# Mutating a nanobody against a phosphate ABC transporter substrate-binding protein

The target is the phosphate ABC transporter substrate-binding protein of Poseidonibacter ostreae.

Target sequence: MFLFFSINLNASSLAVIVSKDSSIENISKKELSKIFLSKTKKLPNGDKSLTLEYINKKYQSEFYKIVCNKNEKQLKKYWAKMIFTGRGQPPKKLKSIEELISFVQNNKNAISYIPTSHMNDNLKIIMEIR

Starting nanobody, numbered sequentially rather than by an antibody scheme: QVQLVESGGGSVQAGGSLRLSCAASGQISSVYAFGWFRQAPGKEREGVAALFPEYGLTYYADSVKGRFTVSLDNAKNTVYLQMNSLKPEDTALYYCAARLKNTGGGFEPGRYDYWGQGTQVTVSA

Modelled complex:
Amino acid sequence: MFLFFSINLNASSLAVIVSKDSSIENISKKELSKIFLSKTKKLPNGDKSLTLEYINKKYQSEFYKIVCNKNEKQLKKYWAKMIFTGRGQPPKKLKSIEELISFVQNNKNAISYIPTSHMNDNLKIIMEIR
Amino acid sequence: QVQLVESGGGSVQAGGSLRLSCAASGQISSVYAFGWFRQAPGKEREGVAALFPEYGLTYYADSVKGRFTVSLDNAKNTVYLQMNSLKPEDTALYYCAARLKNTGGGFEPGRYDYWGQGTQVTVSA
């Protein structure tokens, strides 16, 4: 029996996910940042990215701080400028995690992040975020 | 079609505050951005603030940043421009505008599809 509460040692709050049918097996933090900040329109395999997230302030703040080194204020300023100049748009936002998971598992070009507790067999983890 | 009607203009002494209103009607759900513009006598029309309803984001010209706040009341379909710490240089005819599509261009007036008739703001020294 595991006595050391390794849950804290192995726990990731977020998993970056794609469909199980995606050819992508892993992604660097730098590549992930470019995709989610709309600095590129393409996944690492060259396919056009369907970049998504669901509405959750806690996980959004965590993701962008770790992956993009942007707090909420910095992120709002970044997106305001990108949208104002027409250079990019934030990821498409879905209202529920269930809707997000269904979309990702059914679209090979979709990329997103979810709490690790919501993984299922139709998704593939390509990066874990702590 | 979108209709825009401004109100709330007036005269105020420097350092004062005013709140402009822009009542929007028609196909408002299709609006990509609302903008506030102003035109002083003898000058070109310039952008002041923009609001992007879908994203809940705002953008300000450097000359008004920190003093002006744009907001949207969805229940009333009204865009506001709160103007604080007003200066004589803020004297202008203020216009509300709306654009339906993201075609870039920032504050380029030609990117805005619908315009109000304007409301006058006069700031005395």

All structures and binding changes described here are computed predictions, not experimental observations.

## Y32H and G104W

In the starting nanobody, our first incumbent, Y32 in CDR1 rests against target I83, while G104 in CDR3 only grazes target F84, T85 and G86. What do Y32H and G104W do?

Prediction: Predicted binding is sharply reduced, and the model cannot place the nanobody reliably. Histidine may offer I83 a poorer nonpolar surface, or tryptophan may be too bulky for the space a glycine occupied.

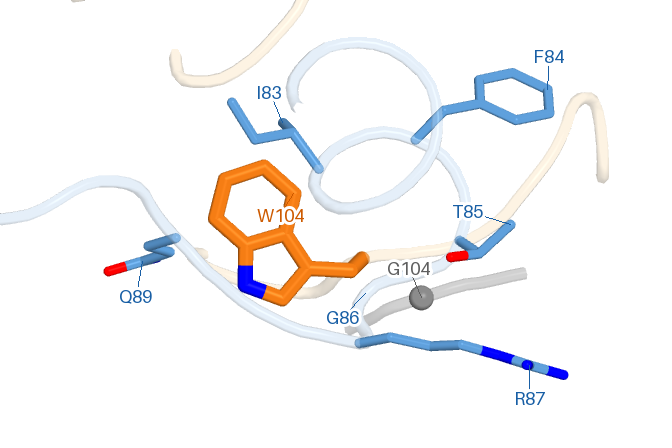
G104W is overlaid on the incumbent's pose near target I83, F84, T85, G86, R87 and Q89, with the old residue gray, the new one orange and the target's residues blue. The close-ups each come from a single predicted structure, whose polar contacts are dashed; a bond that most other predictions lack is treated as absent in the text.

## Y55F and G106R

Nanobody Y55 in CDR2 lies against target I83 and P90, and G106 in CDR3 forms a backbone-to-backbone hydrogen bond with target F84. How does a design with Y55F and G106R fare?

Prediction: This pair leaves predicted binding greatly reduced, with no dependable pose. Phenylalanine keeps the ring and loses only the hydroxyl, so arginine is the likelier culprit: it could disturb a backbone shape that glycine adopts easily.

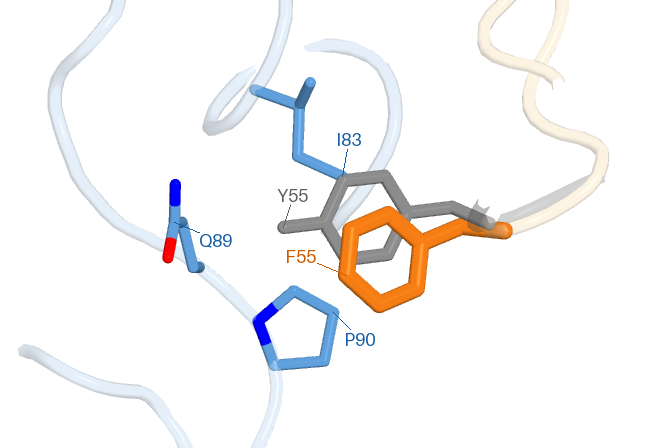
Y55F is overlaid on the incumbent's pose beside target I83, Q89 and P90.

## P53L and E54R

Neither P53 nor E54 in the nanobody's CDR2 keeps a steady contact with the target. What follows from P53L and E54R?

Prediction: Predicted binding is heavily reduced, and no reliable complex emerges. Direct contacts do not explain this. Proline may hold the loop in shape, and swapping a negative charge for a positive one may be unwelcome near a lysine-rich target.

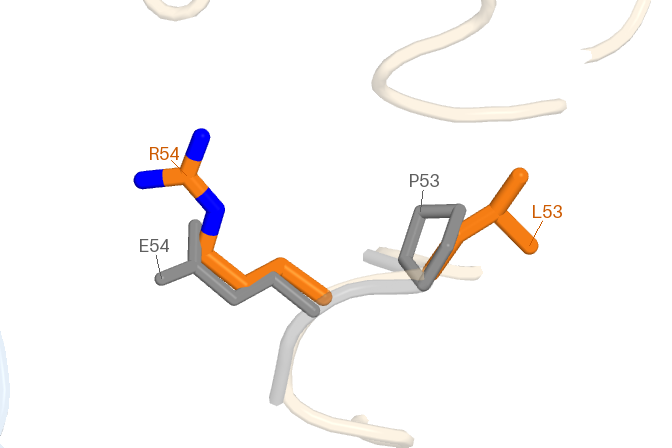
The close-up shows P53L and E54R, with no target residue near enough to be drawn.

## L57I and Y59K

In CDR2, nanobody L57 leans on target K76 and W79, and Y59 covers target A80, K81 and F84. What happens with L57I and Y59K?

Prediction: The model finds no convincing pose, and predicted binding is much reduced. Lysine replaces a broad ring and could bring a positive charge close to target K81. Isoleucine, which branches nearer the backbone than leucine, may also fit less well.

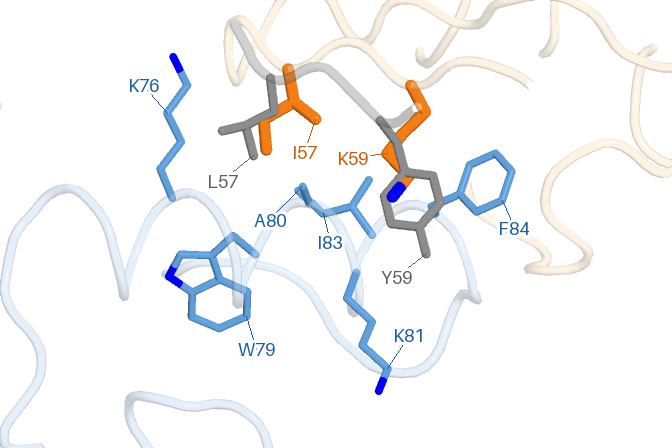
L57I and Y59K appear with target K76, W79, A80, K81, I83 and F84.

## Y59Q and G104K

What about Y59Q, which replaces the nanobody's ring over target A80, K81 and F84, together with G104K, at the glycine that brushes target F84, T85 and G86?

Prediction: There is a large reduction in predicted binding, and the placement is uncertain. Glutamine probably cannot cover the helix as tyrosine does, while lysine adds bulk and charge to CDR3. Either could be responsible.

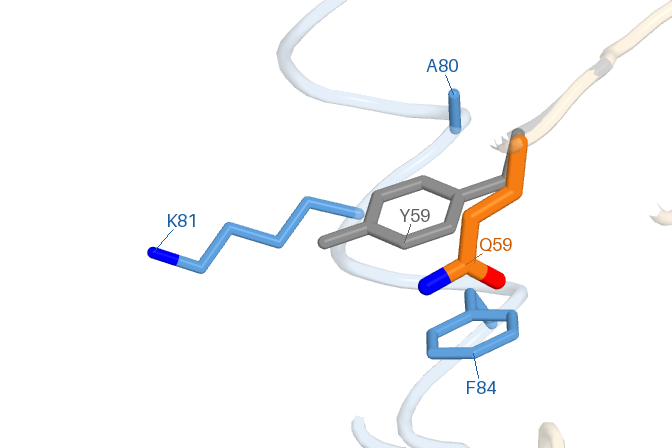
Y59Q is overlaid on the incumbent's pose next to target A80, K81 and F84.

## F52Y and G110E

Nanobody F52 in CDR2 sits against target I83 and F84, whereas G110 in CDR3 has no lasting target contact. How do F52Y and G110E compare with the incumbent?

Prediction: Predicted binding is improved, and this design becomes the incumbent, carrying both mutations forward. Y52 stays against I83 but leaves F84, and E110 makes no steady contact. Nanobody Y55 now also lies against target Q89, while Y32 loses I83. The added hydroxyl may subtly reposition CDR2, or glutamate may complement the target's positive charge from a distance. The design cannot separate these effects.

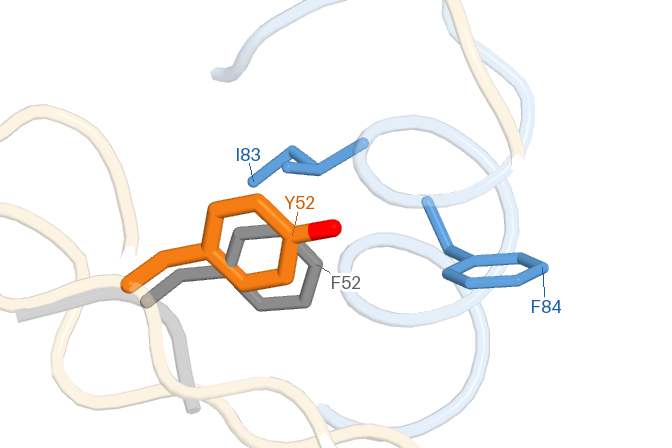
F52Y is shown with target I83 and F84.

## Y59L and F107I

Target F84 is touched by both nanobody F107 in CDR3 and Y59, which also reaches target A80 and K81. What is the effect of Y59L and F107I?

Prediction: Against the incumbent, predicted binding is severely reduced, with no trustworthy pose. Both replacements are hydrophobic, which suggests that the size or flat shape of at least one ring matters around F84.

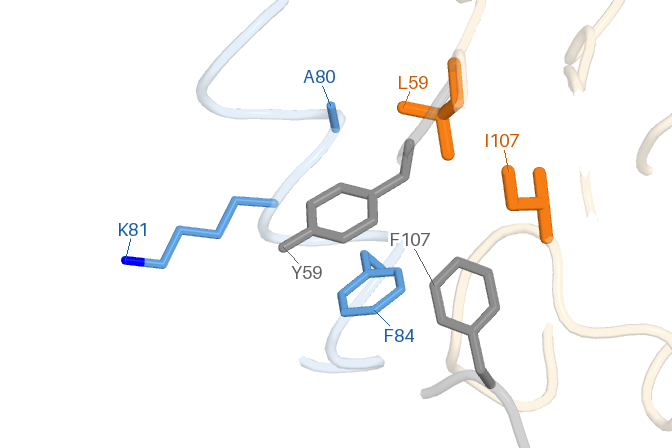
Y59L and F107I are drawn beside target A80, K81 and F84.

## G56Q and G106M

Nanobody G56 in CDR2 makes only glancing contact with target K76, and G106 hydrogen-bonds to the backbone of target F84. Where do G56Q and G106M lead?

Prediction: Predicted binding is greatly reduced, and the nanobody shifts. Q56 meets target I55, while M106 lies against target A80 and I83 without the backbone bond to F84. Nanobody Y32 gains a hydrogen bond to target Q89, and target K76 gains contact with Y59 and a hydrogen bond from the backbone of T58. However, nanobody Y55 leaves I83, and L57 leaves K76 and W79. The added side chains seem to force an arrangement whose new contacts do not make up for those lost.

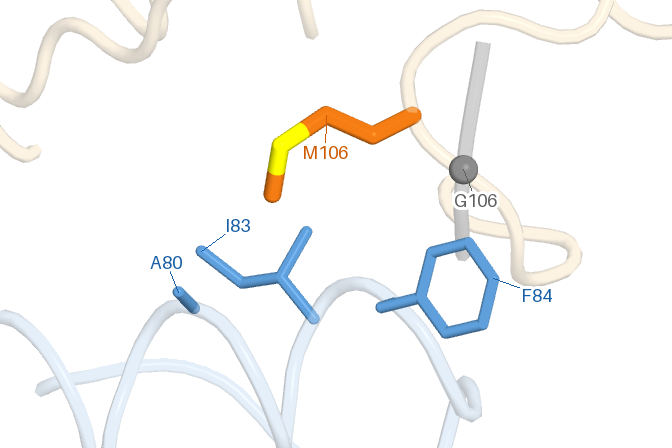
G106M appears with target A80, I83 and F84, with the incumbent overlaid on the new pose.

## Y59F and F107L

Nanobody Y59 spans target A80, K81 and F84, and F107 also meets F84. What comes of Y59F with F107L?

Prediction: A steep reduction in predicted binding comes with the loss of any reliable pose. Position 59 keeps its ring but loses its hydroxyl, and position 107 loses its ring. Even these modest changes, taken together, appear to spoil the fit around F84.

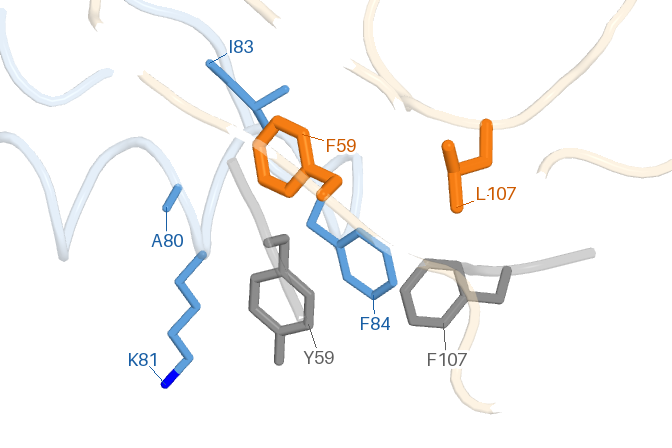
Y59F and F107L are shown near target A80, K81, I83 and F84.

## Y55N and G106P

The incumbent's Y55 touches target I83, Q89 and P90 and hydrogen-bonds to Q89, while G106 bonds to the backbone of target F84. What do Y55N and G106P bring?

Prediction: Predicted binding is strongly reduced, and the model settles on no clear pose. Asparagine is probably too short to replace the ring's contacts. Proline lacks a backbone NH and restricts the loop, so it could disrupt the pairing with F84.

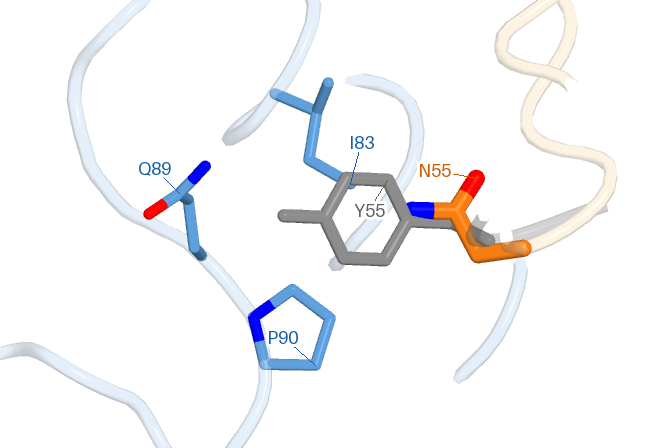
Y55N is overlaid on the incumbent's pose alongside target I83, Q89 and P90.

## T58S and E108D

Nanobody T58 in CDR2 just skims target A80, and E108 in CDR3 has no persistent target contact. How does a design with T58S and E108D do?

Prediction: With these mutations predicted binding is improved, and both join F52Y and G110E in the new incumbent. S58 still skims A80, and D108 has no steady contact. Nanobody Y32 returns to target I83, while Y55 stops lying against Q89 but keeps its hydrogen bond to it. The mutated residues' own contacts do not explain the gain. Each is slightly smaller with similar chemistry, which may let the loops settle differently.

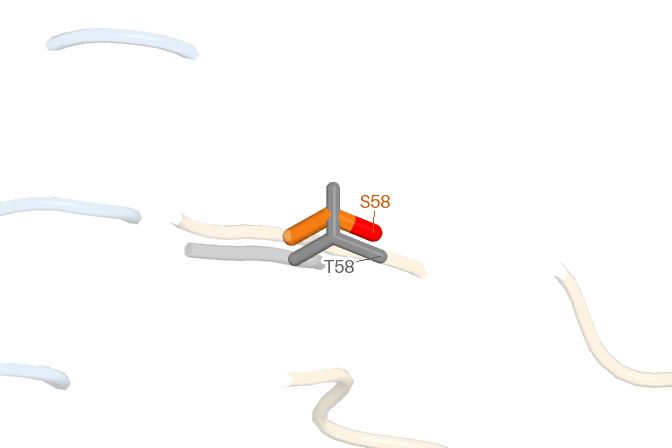
The close-up shows T58S, with no target residue within drawing range.

## S29F and F107L

Nanobody S29 in CDR1 makes no steady contact, while F107 rests on target F84. What is the result of S29F and F107L?

Prediction: No dependable complex forms in the model, and predicted binding is much reduced. Every design that replaces F107 so far shares this outcome, suggesting that F84 favors an aromatic partner here. The bulky F29 could also distort CDR1.

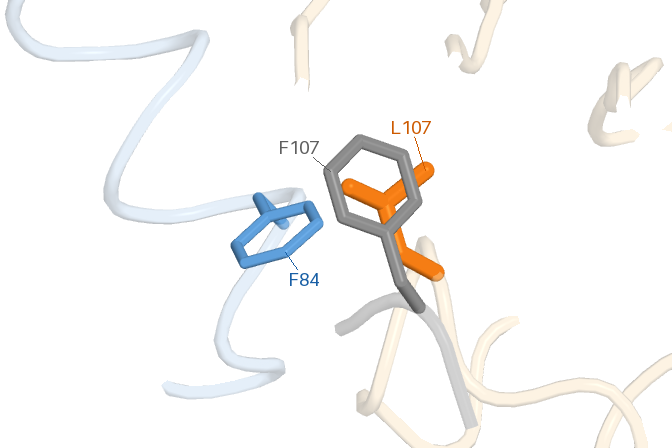
F107L is drawn with target F84.

## Y59L and G106V

Nanobody Y59 lies across target A80, K81 and F84, and G106 pairs with the backbone of F84. What happens under Y59L and G106V?

Prediction: Predicted binding is again sharply reduced, without a reliable pose. Leucine covers less surface than tyrosine, and valine's branched side chain limits the backbone angles available to the loop. Both sides of the grip on F84 may suffer.

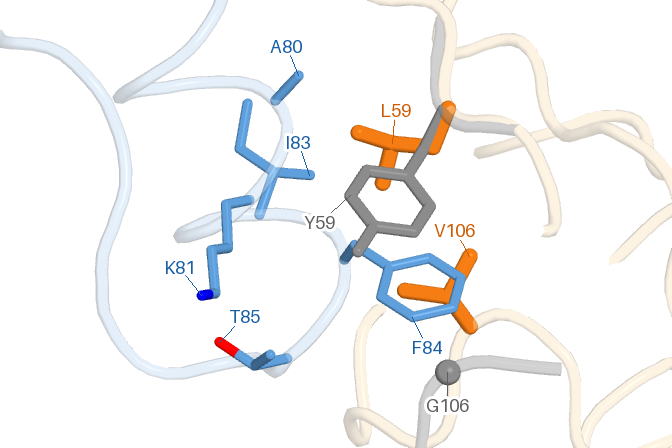
Y59L and G106V are overlaid on the incumbent's pose near target A80, K81, I83, F84 and T85.

## Y32S and Y59F

The incumbent's Y32 touches target I83, and its Y59 touches target A80, K81 and F84. How do Y32S and Y59F fare?

Prediction: The reduction in predicted binding is large. S32 has no steady contact, and F59 keeps A80 and F84 but loses K81. Nanobody Y55 also loses its hydrogen bond to target Q89, and L57 leaves target W79. In exchange, nanobody Y52 reaches F84 and N102 hydrogen-bonds to the backbone of I83. Serine is probably too small to reach I83, and the tyrosine hydroxyl at 59 may help maintain contact with K81.

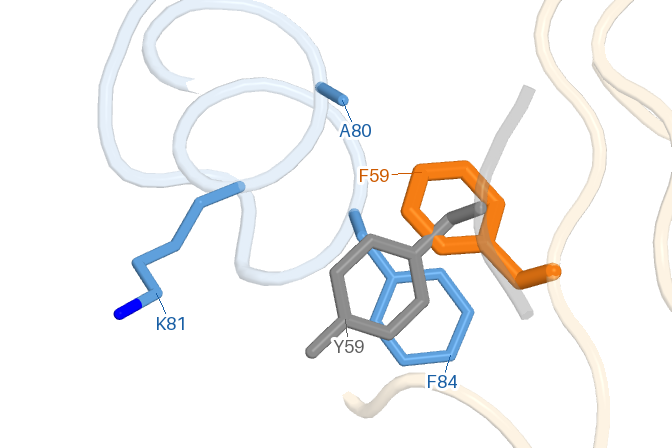
Y59F is shown against target A80, K81 and F84.

## Y32I and Y52R

Nanobody Y32 and Y52 both press against target I83. What do Y32I and Y52R change?

Prediction: Predicted binding is heavily reduced, and the nanobody has no well-defined placement. Isoleucine is nonpolar but shorter than tyrosine, and arginine puts a charge beside a hydrophobic residue. Removing both rings probably leaves I83 poorly covered.

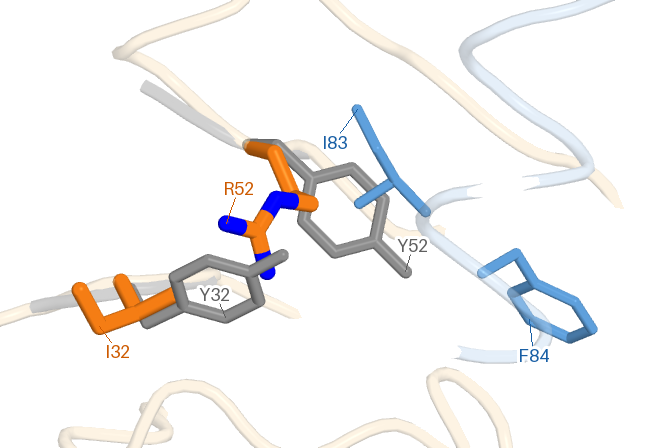
Y32I and Y52R are overlaid on the incumbent's pose beside target I83 and F84.

## What does this target want from a binder?

The best design overall carries F52Y, T58S, E108D and G110E. Its predicted binding is greatly improved over the start, and its modelled interface is moderately confident.

Final nanobody: QVQLVESGGGSVQAGGSLRLSCAASGQISSVYAFGWFRQAPGKEREGVAALYPEYGLSYYADSVKGRFTVSLDNAKNTVYLQMNSLKPEDTALYYCAARLKNTGGGFDPERYDYWGQGTQVTVSA

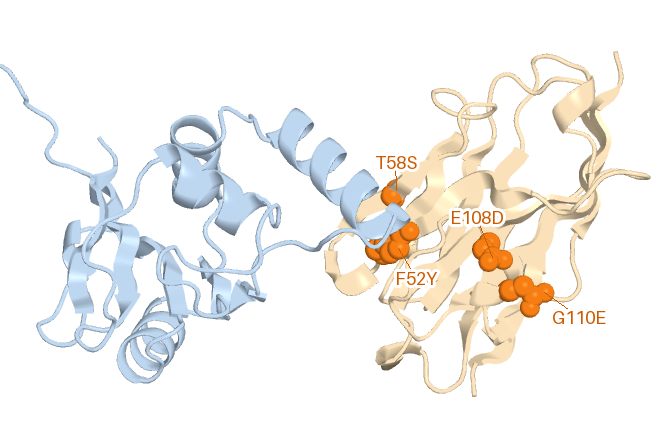
The whole final complex shows the target in pale blue and the nanobody in pale orange, with side chains that differ from the start as orange spheres.

The predictions favor aromatic cover for the target's helical I83 and F84. Nanobody Y32, Y52 and Y55 gather around I83, while Y59 and F107 meet F84. Phenylalanine also serves at 52, whereas every design replacing tyrosine at 32, 55 or 59 loses ground. Y59 extends over target A80 and K81, and nonpolar L57 rests on target K76 and W79.

Polar contacts complete the modelled interface. Nanobody Y55 and N102 hydrogen-bond to the target's loop residue Q89, with Y55 also touching P90. Glycine at 106 appears best suited to the backbone bond with F84.

The predictions disfavor designs that remove these rings, put side chains on nanobody G56, G104 or G106, replace P53, or add positive charge to the loops. They favor conservative changes at 52 and 58 combined with acidic residues at 108 and 110, away from direct contact. Because every design changes two residues, these preferences remain inferences about the individual positions.